The target is a DnaJ domain-containing protein from Hyphomicrobium.

Target sequence: MQDLTALRVAIDILQVPSRMHATRSKPLPDGVGLLLSVAAGDEQVTANASRTTARSPEFLLEAAQFFVEQILLSPTSDSYRILGADRTATAIELRRNMALLLKILHPDHYQNVQRSIFAGRVTEAWNNLKTLERRNTYDAGRDTHAEEEHSRVPANRAAQWPPAIARHSQSSSRPIRRRRPLRRALLDFLAHFRA

Starting antibody Fv, with heavy (HC) and light (LC) chains each numbered sequentially: VH: EVQLVQSGAEVKKPGESLKISCKGSGYPFEFYSIGWVRQMPGKGLEWMGIIDPRYSDTRYSPSFQGQVTISADKSISTAYLQWSSLKASDTAMYYCARLLGPFSPSYFNIWGQGTMVTVSS VL: DIQMTQSPSTLSASVGDRVTITCRASQSISNNLAWYQQRPGKAPKLLIYKVSTLYSGVPSRFSGSGSGTEFTLTISSLQPDDFATYYCQHFDSSSGLWTFGQGTKVEIK

All structures here are computer models, and every effect on binding is predicted from them rather than measured.

## Mutant 1: HC D57I and HC G101A

This mutant comes out ahead of the starting design in the prediction and becomes the parent. In CDR-H3, HC Gly101 only grazes target Gln65, whereas alanine rests against Leu61, a nonpolar contact that plausibly helps. In CDR-H2, position 57 stays peripheral, near target Val113, and LC Ser93 loses a backbone hydrogen bond to target Gln111. Neither mutation can be credited alone.

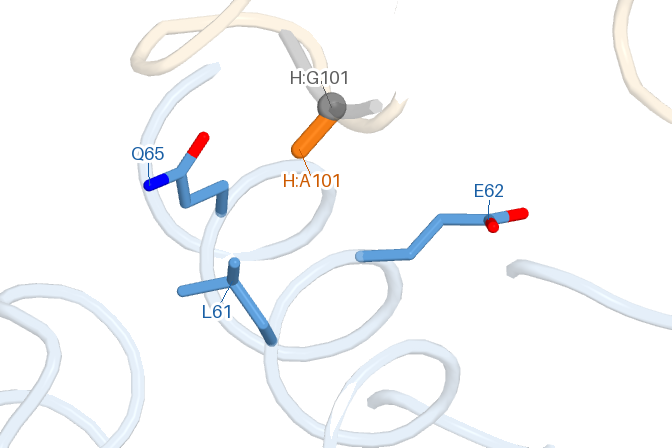
HC G101A beside target Leu61, Glu62 and Gln65, with the old side chain gray, the new one orange and target residues blue. Throughout, dashed lines are the polar contacts of just the one model drawn; the discussion ignores those that don't recur across predictions.

## Mutant 2: HC S104R and LC Y49F

The prediction puts this pair behind the parent. HC Arg104 keeps the backbone hydrogen bond to target Gln65 but gives up serine's other bond to it, and moves from His109 to His106. Removing the hydroxyl of framework residue LC Tyr49 ends its hydrogen bond and packing with target Glu58. LC Ser93 also loses its bond to target Asp108, so weakened polar pairing is a likely cause.

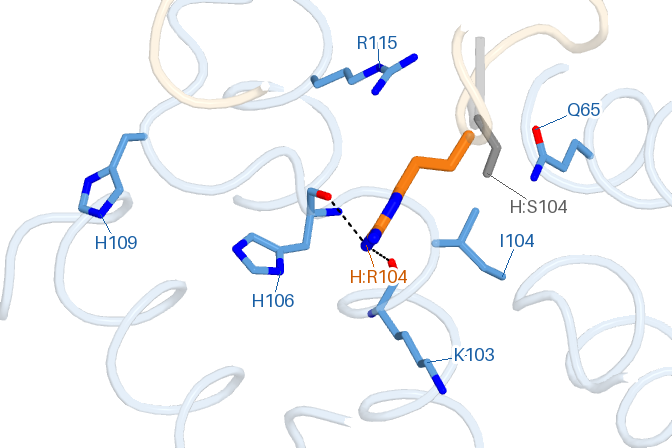
HC S104R among target residues including Gln65, His106 and His109.

## Mutant 3: HC I57M and LC F91L

These mutations come out level with the parent in the prediction and are not kept. HC Met57 lacks even isoleucine's faint contact with target Val113. In CDR-L3, LC Phe91 lies against target His109 and Tyr110, while the smaller leucine merely skims Asp108 and His109. The contacts do not explain why this loss is tolerated.

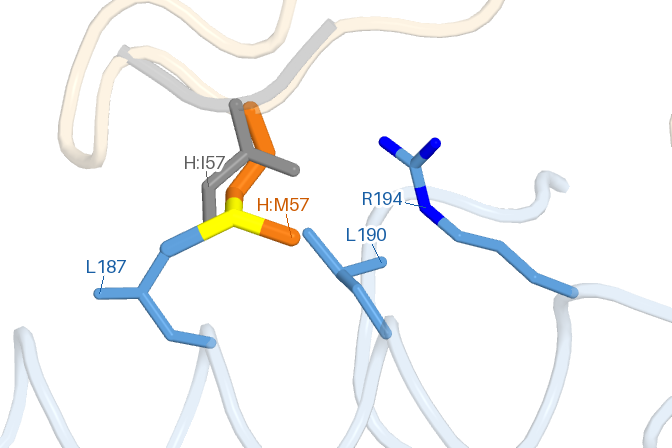
HC I57M with target Leu187, Leu190 and Arg194, the old binder overlaid on the new pose.

## Mutant 4: HC R54Q and HC F103L

In the prediction, this mutant comes out ahead, and it replaces the parent. HC Leu103 keeps phenylalanine's backbone hydrogen bond to target Gln65 and occupies the same largely nonpolar pocket, lined by Val68, Ile104, Leu105 and Phe118.

HC Gln54 trades arginine's salt bridge with target Glu69 for a hydrogen bond to Arg115. HC Asp52 gains a salt bridge to that same arginine, while HC Ile57 and Pro102 gain packing against target Gln114 and Phe66, respectively. Removing a positive charge may let CDR-H2 settle near Arg115, although the two mutations are not tested separately.

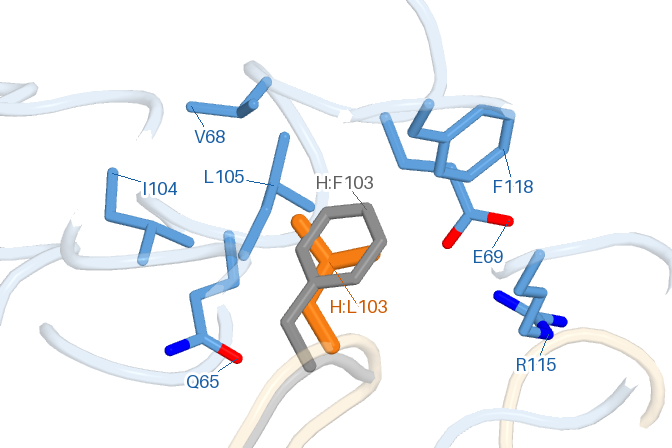
HC F103L with target residues including Val68, Ile104, Leu105 and Phe118.

## Mutant 5: HC Y55L and LC L54I

Here the mutant falls behind in the prediction. HC Leu55 lies against target Gln114 as tyrosine does, and LC position 54 remains marginal to target Glu58. A flat ring may cover the glutamine better, but the contacts show no clear cause.

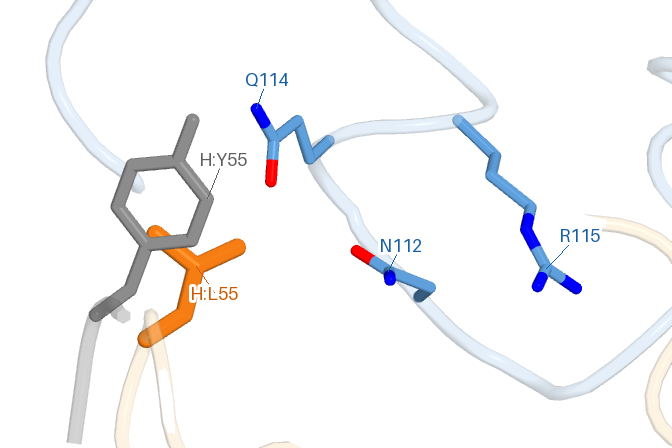
HC Y55L near target Asn112, Gln114 and Arg115.

## Mutant 6: HC D52N and LC N32D

The prediction barely separates this mutant from the parent, which stays. HC Asn52 loses aspartate's salt bridge to target Arg115 and hydrogen bond to Asn112. LC Asp32 cannot donate asparagine's hydrogen bond to the backbone of target Asp108. The binder repositions, and HC Leu103 gains a backbone bond to target Arg115 but leaves Phe118. That gain may compensate in part, though the even result is largely unexplained.

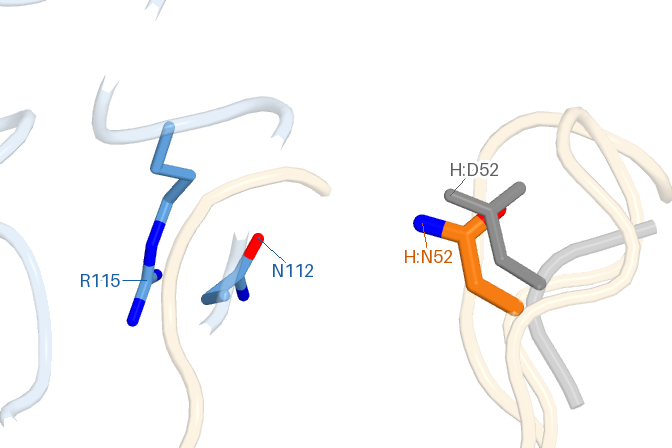
HC D52N with target Asn112 and Arg115.

## Mutant 7: HC S33V and LC Y55W

This combination comes out far behind in the prediction. HC Val33 loses serine's light contact with target Tyr110. LC Trp55 still meets target Glu58, but the binder moves and LC Tyr49 loses both its hydrogen bond and its packing there. The larger ring may crowd the residues gathered around this glutamate.

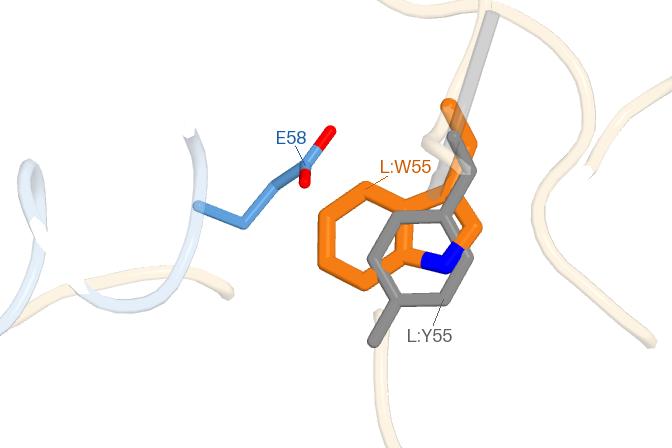
LC Y55W beside target Glu58.

## Mutant 8: HC A101N and HC L103F

With these mutations, the design drops far behind the parent in the prediction. HC Asn101 gives up alanine's contact with target Leu61 and only brushes Glu62 and Gln65. HC Phe103 still fills the pocket, but the binding orientation changes, and both it and HC Ser104 lose their backbone bonds to target Gln65. Since earlier parents hold those bonds with phenylalanine, the larger, polar residue at 101 is the likelier culprit.

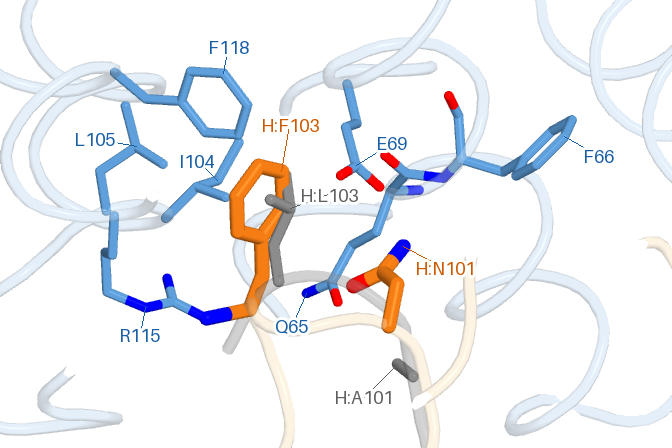
HC L103F and HC A101N with target residues including Gln65, Ile104 and Phe118.

## Mutant 9: HC L100Y and LC S56R

The predicted result leaves this mutant far behind. HC Tyr100 extends leucine's contact with target Glu58 to Leu61. LC Arg56 retains the backbone bond to Glu58 but loses serine's side-chain bond and forms no salt bridge. The Fv sits differently, and HC Asp52 loses its bonds to target Asn112 and Arg115. Extra bulk near Glu58 may be displacing the other end of the interface.

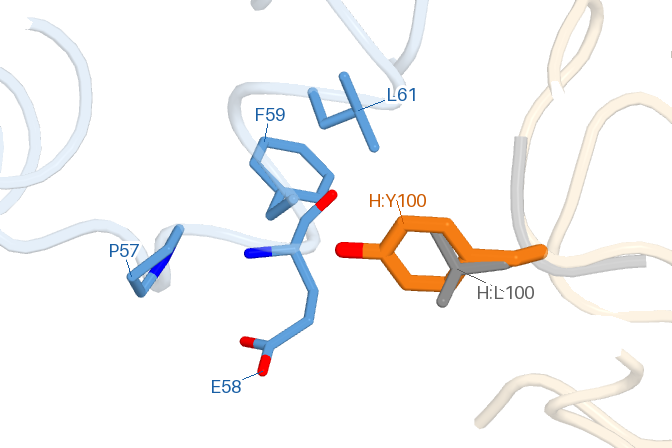
HC L100Y near target Pro57, Glu58, Phe59 and Leu61.

## Mutant 10: HC Y32F and HC A101N

This pair trails the parent by a wide margin in the prediction. In CDR-H1, HC Phe32 reaches target Leu14 but lacks the hydroxyl that bonds to Glu62. HC Asn101 again fails to sit closely against target Leu61. The binder shifts, separating LC Asn32 from target Asp108 and LC Phe91 from target Tyr110. Both mutants carrying A101N fare badly, suggesting that this site suits a small nonpolar residue, though neither isolates it.

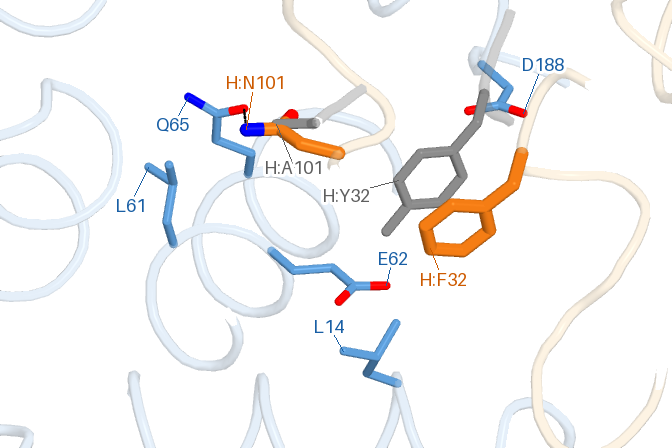
HC Y32F and HC A101N with target residues including Leu14, Leu61 and Glu62.

## Mutant 11: HC S106T and LC S56I

Against the parent, this mutant comes out behind in the prediction. HC Thr106 loses serine's hydrogen bond to the backbone of target Tyr110, perhaps because its methyl group reorients the hydroxyl. LC Ile56 contacts target Ser56 and Glu58 and keeps its backbone bond, but has no hydroxyl to offer the carboxylate. The added packing apparently does not repay the lost bonds.

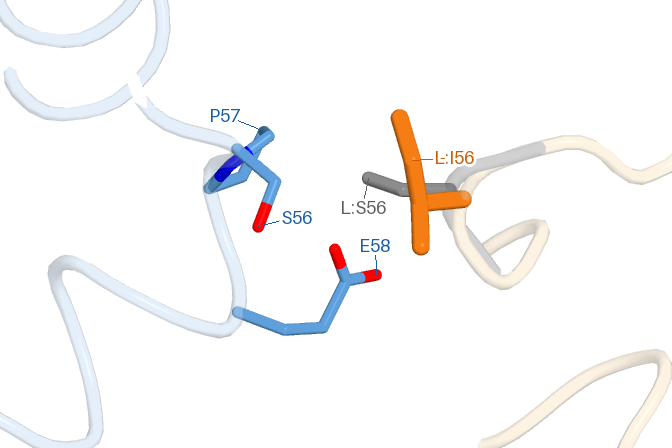
LC S56I near target Ser56, Pro57 and Glu58.

## Mutant 12: HC S33R and HC L103V

The mutant roughly ties with the parent in the prediction and is not carried forward. Where serine hardly reaches target Tyr110, HC Arg33 hydrogen-bonds to the backbone of His109 and Tyr110. The shorter HC Val103 keeps its backbone bond to target Gln65 but leaves the nonpolar pocket lining for His109 and Tyr110. HC Ser104 and LC Asn32 also lose hydrogen bonds. Arginine's gains may offset these losses.

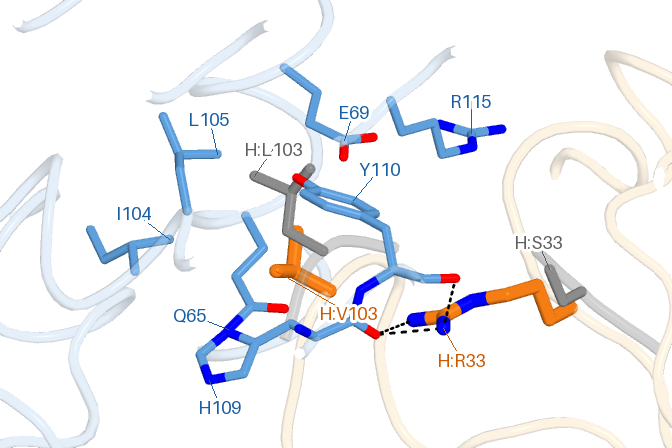
HC L103V and HC S33R with target residues including Gln65, His109 and Tyr110.

## Mutant 13: LC Y55N and LC S93K

The prediction places these mutations far behind the parent. LC Asn55 loses most of tyrosine's contact with target Glu58. LC Lys93 abandons serine's hydrogen bond to target Asp108 and lies against His106 instead, forming no salt bridge. LC Asn32 and Phe91 also lose their hold on this target loop, so the light chain appears loosened at both of its main sites.

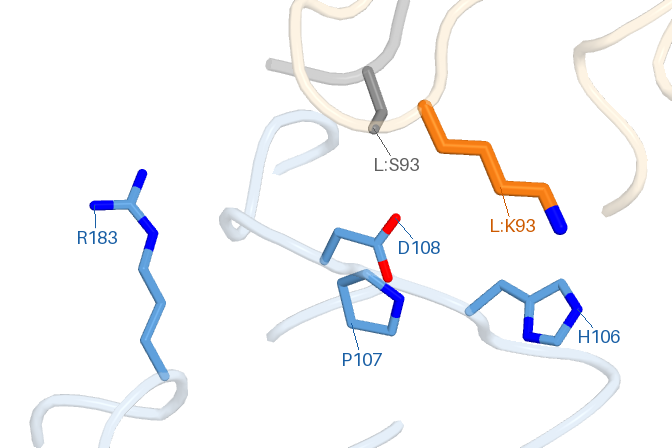
LC S93K near target His106, Pro107, Asp108 and Arg183.

## Mutant 14: HC I57N and HC L103N

This mutant comes out well behind in the prediction, by a large margin. HC Asn57 loses isoleucine's packing against target Asn112 and Gln114. HC Asn103 leaves the pocket and loses its backbone bond to target Gln65, while HC Pro102 separates from target Gln65 and Phe66. A polar amide probably suits the nonpolar lining poorly, and unlike valine it fails to preserve the backbone bond.

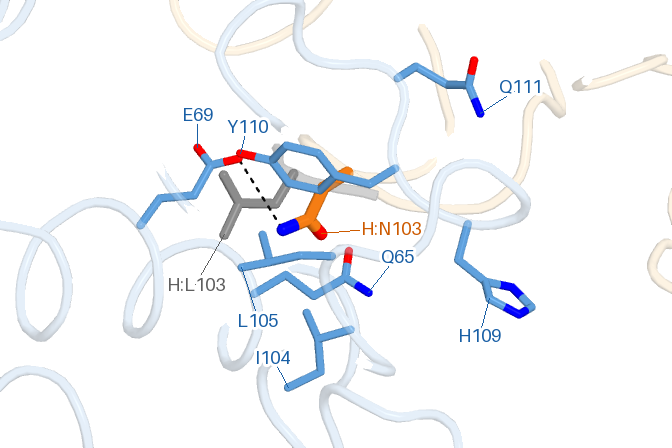
HC L103N with target residues including Gln65, Ile104, Leu105 and Tyr110.

## What the predictions favor

The best design is mutant 4, which carries HC R54Q, D57I, G101A and F103L. It comes out far ahead of the starting design in the prediction, with a confidently modelled interface.

Final sequence: VH: EVQLVQSGAEVKKPGESLKISCKGSGYPFEFYSIGWVRQMPGKGLEWMGIIDPQYSITRYSPSFQGQVTISADKSISTAYLQWSSLKASDTAMYYCARLLAPLSPSYFNIWGQGTMVTVSS VL: DIQMTQSPSTLSASVGDRVTITCRASQSISNNLAWYQQRPGKAPKLLIYKVSTLYSGVPSRFSGSGSGTEFTLTISSLQPDDFATYYCQHFDSSSGLWTFGQGTKVEIK

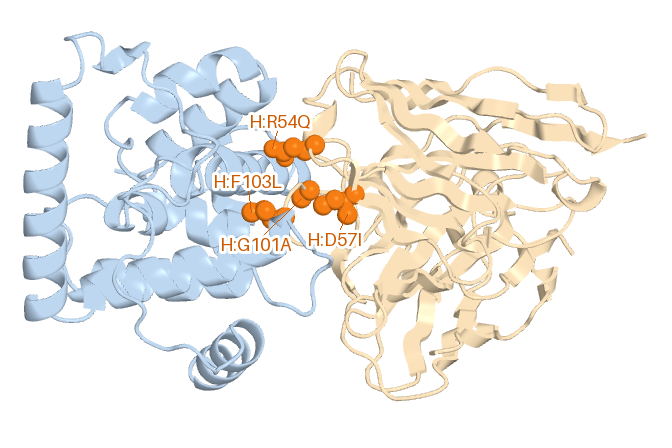
The final complex, with the target pale blue, the binder pale orange and the side chains that differ from the start as orange spheres.

The predictions favor a CDR-H3 with a small nonpolar residue at HC 101 against target Leu61, and a hydrophobic residue such as leucine at HC 103 in the Val68, Ile104, Leu105 and Phe118 pocket. Backbone bonds from HC 103 and 104 to target Gln65 accompany this fit. Nearby, HC Pro28 and Phe31 cover target Phe66, though neither is varied.

The target's acidic residues are best met by well-placed hydroxyls: LC Tyr49 and Ser56 at Glu58, LC Ser93 at Asp108, and HC Tyr32 at Glu62, which also forms a salt bridge with HC Arg98. In CDR-H2, the favored design presents neutral Gln54 and acidic Asp52 to target Arg115, although the Asp52 salt bridge appears dispensable in one mutant.

Since every mutant pairs two changes, the cautions are inferences. The predictions argue against asparagine at HC 101 or 103, extra bulk around target Glu58, and replacing bonded serines with long basic residues merely because an acid lies nearby.